The target is a thioredoxin domain-containing protein from Lactobacillus, and the sequence used may be a single domain of it. The site is mostly loops, with some help from helices, and mixes polar and charged side chains with exposed hydrophobic ones.

Target sequence: MKVIKKEEKTTLDNAILYFNDAGCSLCYTENQAVERLDSEFGNIIPIYKVDANENFDLAKKYQVYSAPSVVLIKNGNKVDQFSKHLDFDQMKIVFNYYFGGLKNDR

The binder is a nanobody with this starting sequence: QVQLQESGGGLVQPGGSLRLSCAASGTRIDLHSMGWYRQAPGKERELVASIDASGEGRYAESVEGRFTISRDNVKNTLYLQMNSLKPEDTAMYYCRDWHFFSWGQGTQVTVSS

Structure prediction before any mutation:
């Protein structure tokens, strides 16, 4: 996963933000699901890992009130969010719904 | 089920101090990050302080140097020490468990000259 840079925070077009809780001992499964999403789809849509404890302003911008959370951004707009269980199969379905046109001929 | 109960709010003069408490049940408060949020009338709820599993605190710029987040793992209670209070700090204050999506009922802080 990419680490988001200061200049990227204001120029997101098609992107996924993974707001993480880096010290969370209970979050291993959620981290694995997003790593798997990045492995399969990160070359199509950039997936940024965002430390929720270091990025209060970005979390406020996208109305993220907890971590782990995944935010989907299409054409500069938030179109969906996962804020509970980060299940790979569910995220893949939603990824294909919003971004499937970008990879249909693969 | 996770339950959170805030207390310690009140009316205070500018420059005063308050200590907020958040009593938690149904989870341990040291397994993942927790946060203090505030909501002023007509504004969105905002994160003002967080504490991670290791016990390290982080703060919004508007409160840095004035607020201190801490916890007591024996009492399973989160704290927010608020010093040098300003009228702009007037809001309903909430604690939140990040992993379990719990909101408490809130405690009102009013800073009035």
């Amino acid at each position: 996963m990419k680490v988001i840079k200061k200049e990227e925070k204001t120029t997101l077009d098609n992107a996924i933000l993974y707001f993480n809780d880096a010290g969370c001992s209970l979050c291993y499964t959620e981290n694995q699901a997003v790593e798997r999403l990045d492995s399969e789809f990160g070359n199509i849509i950039p997936i940024y890992k965002v430390d929720a404890n270091e990025n209060f302003d970005l979390a406020k911008k996208y109305q993220v009130y907890s971590a782990p959370s995944v935010v989907l951004i299409k054409n500069g707009n938030k179109v969906d969010q996962f804020s509970k269980h980060l299940d790979f199969d569910q995220m893949k379905i939603v990824f294909n719904y919003y971004f499937g046109g970008l990879k249909n001929d693969r | 089920q996770v339950q959170l109960q805030e207390s310690g709010g009140g009316l205070v003069q500018p420059g005063g101090s308050l200590r907020l408490s958040c009593a938690a049940s149904g989870t341990r408060i040291d397994l993942h990050s927790m946060g203090w949020y505030r909501q002023a009338p007509g504004k969105e709820r905002e994160l003002v302080a967080s504490i991670d599993a290791s016990g390290e605190g982080r703060y919004a710029e508007s409160v840095e140097g004035r607020f201190t987040i801490s916890r007591d793992n024996v009492k399973n209670t989160l704290y927010l020490q608020m010093n040098s209070l300003k009228p702009e700090d007037t809001a309903m204050y909430y604690c939140r468990d990040w992993h379990f999506f719990s909101w408490g009922q809130g405690t009102q802080v009013t800073v009035s000259s």

Numbering runs sequentially along each chain, without an antibody scheme, and every swap is in the nanobody. All structures and binding outcomes here are computed predictions, and none has been measured. The starting design is the first running best.

What happens with Leu31 to Phe, Arg58 to Asn and His99 to Val? The variant is predicted to weaken binding greatly. Leu31 in CDR1 and His99 in CDR3 both rest against target Leu26, while Arg58 in CDR2 forms a salt bridge with target Glu54. Neutral Asn cannot keep that charge pairing, a possible cost. The variant has no reliable modelled placement, so its own contacts are unknown.

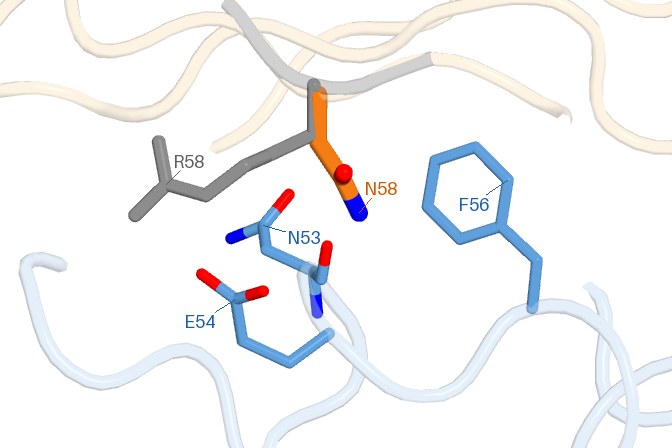
Arg58 to Asn beside target Asn53, Glu54 and Phe56, with the old side chain gray, the new one orange and target residues blue. Only one of the repeated predictions is pictured each time, with dashes for its possible hydrogen bonds; the text goes by what most predictions agree on, which may be fewer bonds.

How do Trp98 to Phe and Phe101 to Arg fare, both in CDR3? Together they are predicted to impair binding severely, and the docking becomes uncertain. Trp98 lies against target Asp21, Ala52, Asn53, Ser66 and Ala67, a patch that the smaller Phe would cover less fully. Phe101 touches target Ser83 and Lys84, where Arg might be repelled by the lysine's positive charge.

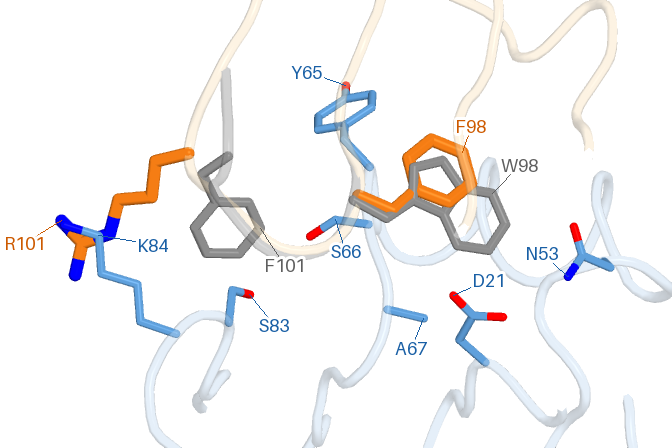
Trp98 to Phe and Phe101 to Arg near target Asp21, Ala67 and Lys84.

What about Trp98 to Thr with Phe101 to Gln? This pair is predicted to weaken binding sharply. Both aromatic rings give way to polar side chains, and Thr is probably too short to span the patch under Trp98. With no dependable model of the complex, that remains an inference.

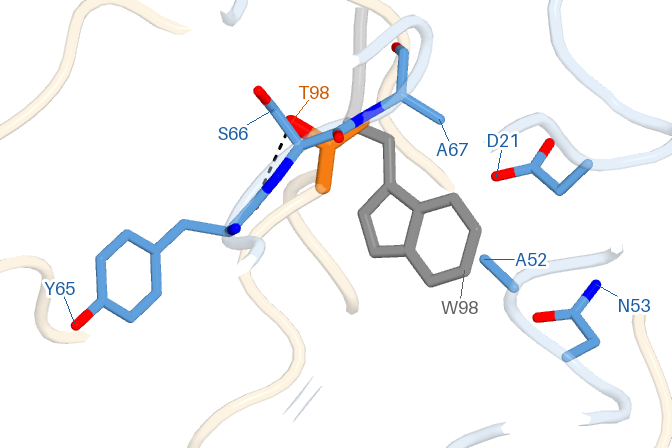
Trp98 to Thr near target Asp21, Asn53 and Ala67.

What follows from Ser50 to Gly and Phe101 to Tyr? The variant is predicted to impair binding heavily and finds no convincing position on the target. Ser50 in CDR2 hydrogen-bonds to target Asn53 and touches target Phe56, and Gly has no side chain for either job. Tyr adds only a hydroxyl near target Lys84, but its effect cannot be separated out.

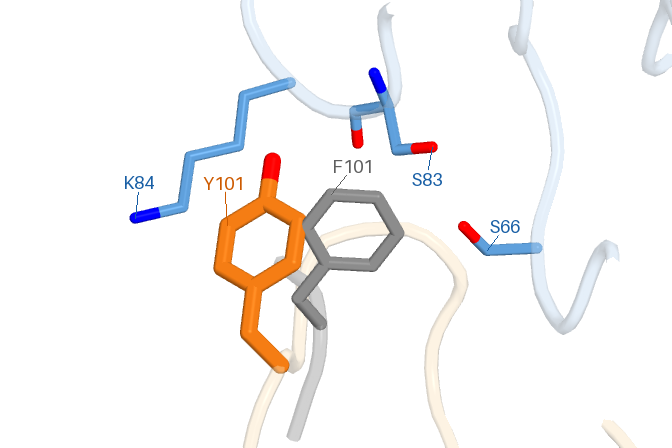
Phe101 to Tyr beside target Ser66, Ser83 and Lys84.

What is the effect of Trp98 to Phe with Phe101 to Glu? The pair is predicted to strengthen binding, and the variant becomes the running best. Phe98 covers less than Trp did, keeping target Ala52 and Ala67, but forms a backbone-to-backbone hydrogen bond with Ala67. Glu101 rests against target Lys84.

Elsewhere, the nanobody's Arg96 gains a hydrogen bond to target Ser66, and its Glu44 and Arg45 settle against target Gln63 and Tyr65, respectively. Its Leu31 and His99 stop packing against target Leu26, and its His32 leaves target Cys24. The earlier variant with Phe98 and Arg101 differs only at position 101, so Glu is clearly favored over Arg here. Charge complementarity with Lys84 is a plausible reason, although no salt bridge is modelled.

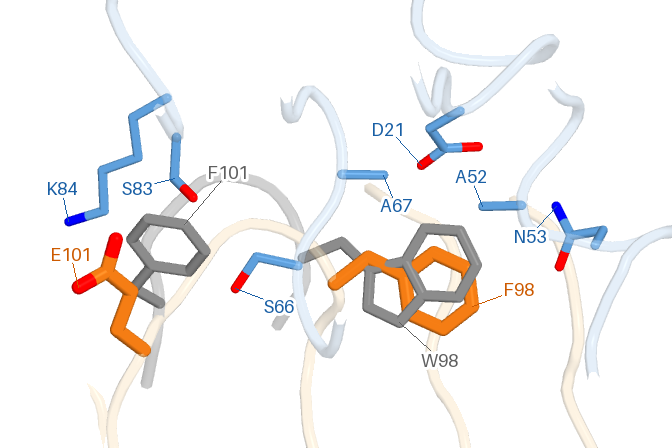
Trp98 to Phe and Phe101 to Glu near target Ala52, Ala67 and Lys84.

With Phe98 and Glu101 carried forward, what do Ser50 to Pro and Tyr59 to Arg do? They are predicted to weaken binding by a wide margin, leaving the placement unresolved. Pro lacks the hydroxyl that Ser50 offers target Asn53 and may distort the strand. Tyr59 in CDR2 only grazes target Phe56, so its contacts explain little.

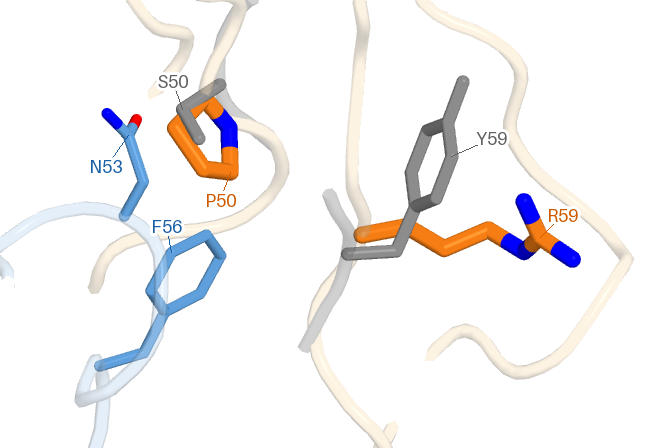
Ser50 to Pro and Tyr59 to Arg beside target Asn53 and Phe56.

How does a variant with Ser50 to Thr, Phe98 to Gln and His99 to Arg compare? It is predicted to impair binding greatly, with no trustworthy docking. In the running best, His99 hydrogen-bonds to target Asp21 and the backbone of target Ala67, and lies against Ala67 and Pro68. Arg may be too long for that space. Gln98 also gives up a ring, while Thr50 keeps a hydroxyl but adds a methyl group.

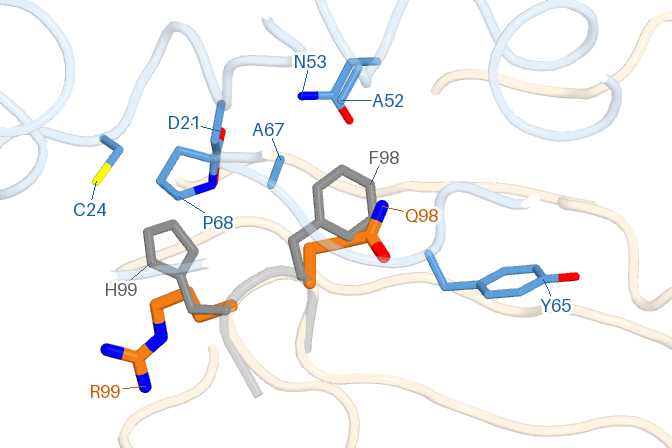
His99 to Arg and Phe98 to Gln near target Asp21, Ala67 and Pro68.

What comes of His32 to Asn, Arg58 to Leu and Phe98 to Asp? These swaps are predicted to weaken binding severely, and the modelled arrangement is unreliable. His32 in CDR1 merely brushes target Asp21, so the other swaps are likelier causes. Leu58 cannot form the salt bridge to target Glu54, and Asp98 puts a charge where a ring meets target Ala52 and Ala67.

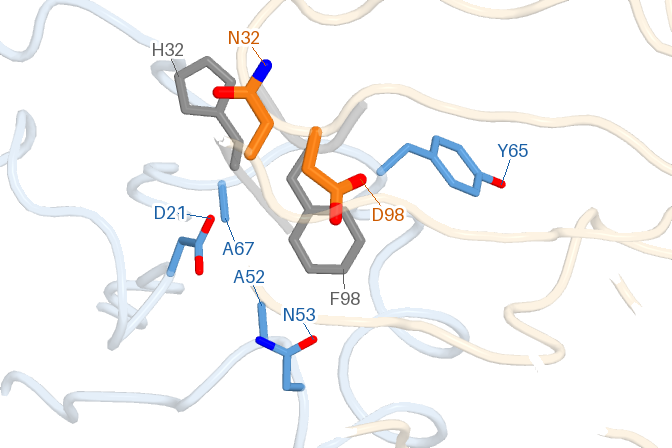
Phe98 to Asp and His32 to Asn near target Asp21, Ala52 and Ala67.

And if Arg58 to Leu and Phe98 to Asp come with His99 to Asp? This combination is predicted to impair binding drastically and yields no credible placement. Asp99 replaces a hydrogen-bond partner of target Asp21 with a like charge, which could repel it. The two shared swaps already appear in a much poorer variant, so any added harm is unclear.

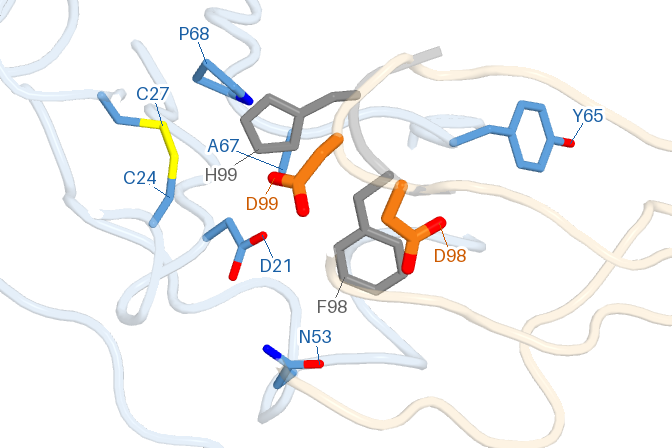
His99 to Asp and Phe98 to Asp near target Asp21, Ala67 and Pro68.

What do Ser33 to Leu, Arg96 to Pro and Phe100 to Val bring? They are predicted to weaken binding greatly, with the docking left in doubt. Ser33 in CDR1 hydrogen-bonds to target Asp21 and Asn53, which Leu's side chain cannot do. Arg96 in CDR3 hydrogen-bonds to target Ser66 and the backbone of target Tyr65, both probably beyond Pro's reach. Phe100, also in CDR3, only skims target Ser66.

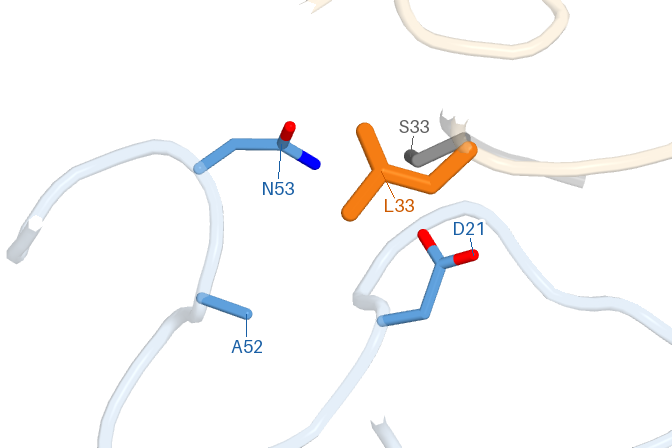
Ser33 to Leu beside target Asp21, Ala52 and Asn53.

Where do Arg58 to Ser, Tyr59 to Glu and Glu101 to Met lead? The set is predicted to impair binding sharply, and no clear complex emerges. Ser58 is too short and uncharged to replace Arg against target Asn53, Glu54 and Phe56. Met101 removes the negative charge beside target Lys84. Either loss could matter more than the light touch of Tyr59 on target Phe56.

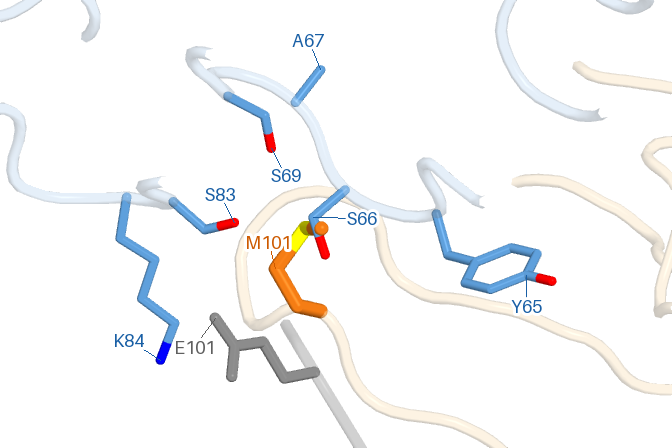
Glu101 to Met near target Ser66, Ser83 and Lys84.

How does the design respond to Ser50 to Ile, Arg96 to Phe and Phe100 to Trp? The variant is predicted to weaken binding heavily and cannot be placed with confidence. Ile50 and Phe96 put hydrophobic side chains where the originals hydrogen-bond to target Asn53, Tyr65 and Ser66, which may leave those partners unsatisfied. Trp100 adds bulk at a position with little contact.

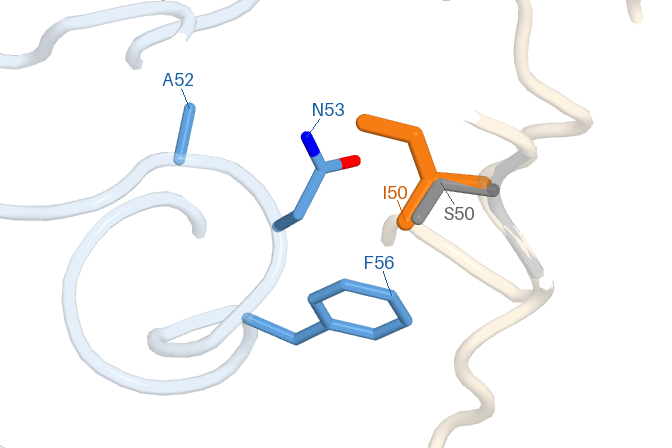
Ser50 to Ile beside target Ala52, Asn53 and Phe56.

What about Ser33 to Ala, Phe98 to Gln and Glu101 to Met? The trio is predicted to impair binding severely, again without a dependable docking. Ala33 is small, so crowding is unlikely, but it lacks a hydroxyl for target Asp21 and Asn53. The ring at position 98 and the charge at 101 go too, so the cause cannot be singled out.

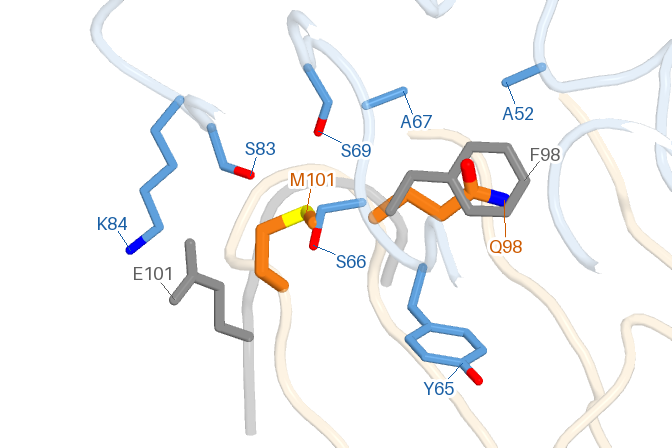
Phe98 to Gln and Glu101 to Met near target Ala52, Ala67 and Lys84.

What results from Arg96 to Val, Phe98 to Asp and Glu101 to Thr? Together they are predicted to weaken binding drastically, and the placement is uncertain. All three shorten CDR3 side chains, which plausibly strips contact from target Tyr65, Ser66, Ala67 and Lys84 at once.

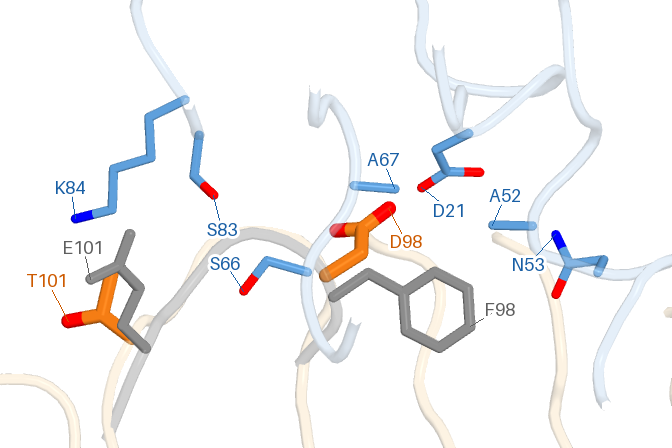
Phe98 to Asp and Glu101 to Thr near target Ala52, Ala67 and Lys84.

What happens with Phe98 to Trp, His99 to Tyr and Phe100 to Met? The variant is predicted to improve binding and becomes the running best. Trp98 regains its broad contact with target Asp21, Ala52, Asn53, Ser66 and Ala67. Tyr99 leaves the histidine's partners and lies against target Leu26, Cys27, Glu30 and His85, hydrogen-bonding to Glu30 and the backbone of Leu26. A ring tipped with a hydroxyl seems well suited to this partly hydrophobic, partly polar patch. Met100 makes no lasting contact.

The nanobody's Leu31 and His32 return to target Leu26 and Cys24, and its Glu101 gains a hydrogen bond to target Ser66 as Arg96 loses one. The credit belongs to the three swaps jointly.

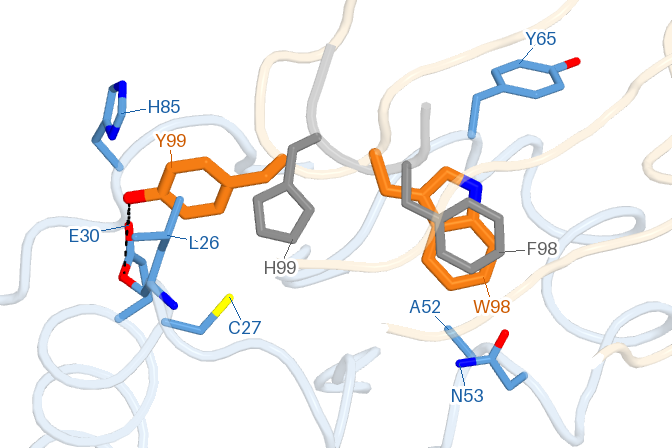
His99 to Tyr and Phe98 to Trp near target Leu26, Glu30, Asn53 and His85.

With Trp98, Tyr99, Met100 and Glu101 in place, how do Trp98 to Ile and Glu101 to Asp fare? They are predicted to impair binding greatly, with no reliable placement. Ile cannot match the flat surface of Trp. Asp keeps the negative charge but may be too short for the hydrogen bonds Glu101 now makes to target Ser66 and Ser83.

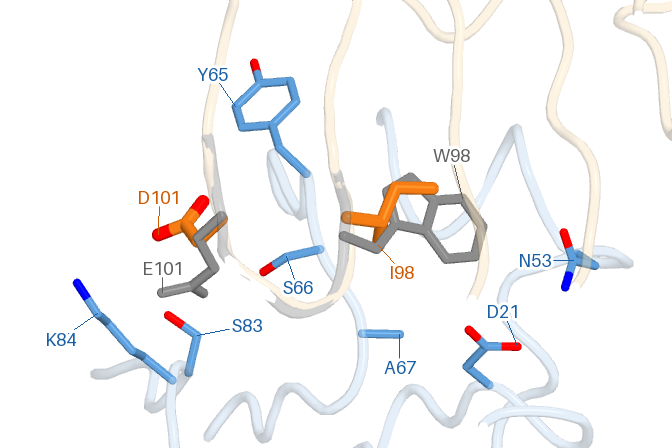
Trp98 to Ile and Glu101 to Asp near target Asp21, Ser66, Ser83 and Lys84.

What do Arg58 to Gln, Tyr99 to Phe and Glu101 to Leu do? These swaps are predicted to weaken binding sharply and leave the docking unsettled. Each removes polar chemistry: the charge pairing with target Glu54, the hydroxyl available to target Glu30, and the carboxylate by target Ser66 and Ser83. Similar shape alone appears insufficient.

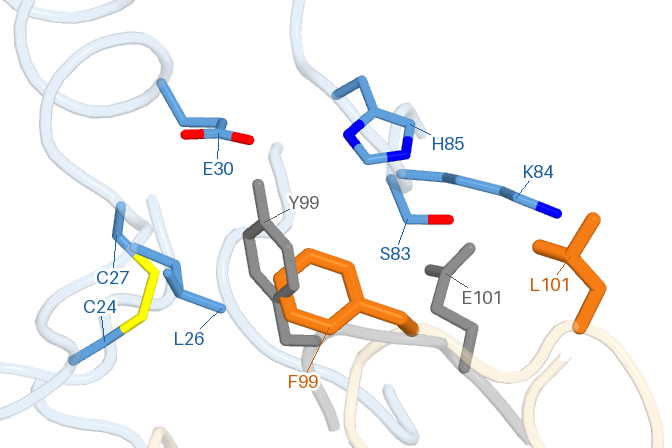
Tyr99 to Phe and Glu101 to Leu near target Leu26, Glu30, Ser83 and Lys84.

The best design overall differs from the start by His99 to Tyr, Phe100 to Met and Phe101 to Glu. It is predicted to strengthen binding greatly relative to the start, and its modelled interface carries moderate confidence.

Final sequence: QVQLQESGGGLVQPGGSLRLSCAASGTRIDLHSMGWYRQAPGKERELVASIDASGEGRYAESVEGRFTISRDNVKNTLYLQMNSLKPEDTAMYYCRDWYMESWGQGTQVTVSS

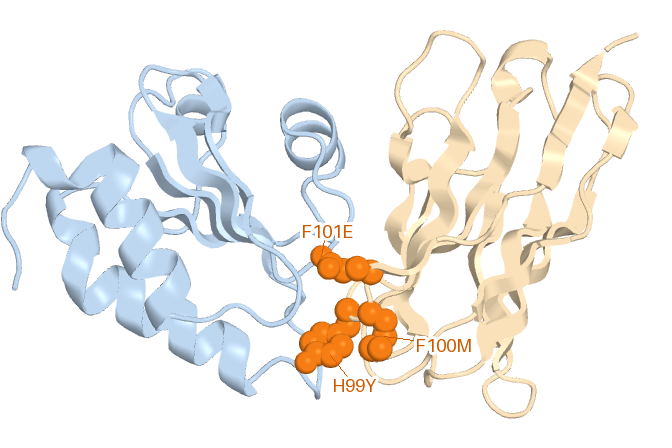
The final complex, with the target pale blue, the nanobody pale orange and the side chains that differ from the start as orange spheres.

For this target, the predictions favor a CDR3 with an aromatic ring at position 98, Trp in the best design, over target Ala52 and Ala67. They favor Tyr99 reaching target Leu26 and Glu30, and Glu101 beside target Ser66, Ser83 and Lys84. Position 100 contributes little direct contact.

Around that loop, the favored designs keep small hydroxyl side chains at Ser33 and Ser50 for target Asp21 and Asn53, Arg58 for target Glu54, and Arg96 for the backbone of target Tyr65. The untouched framework also contributes: Tyr37 and Trp103 meet target Tyr65, Leu47 meets target Phe56, and Glu46 pairs with target Lys60.

Since swaps always came in groups, most single-position preferences are inferred. The predictions argue against a nonaromatic residue at 98, a positive charge at 101, and giving up the hydrogen-bonding or charged side chains at 33, 50, 58 and 96.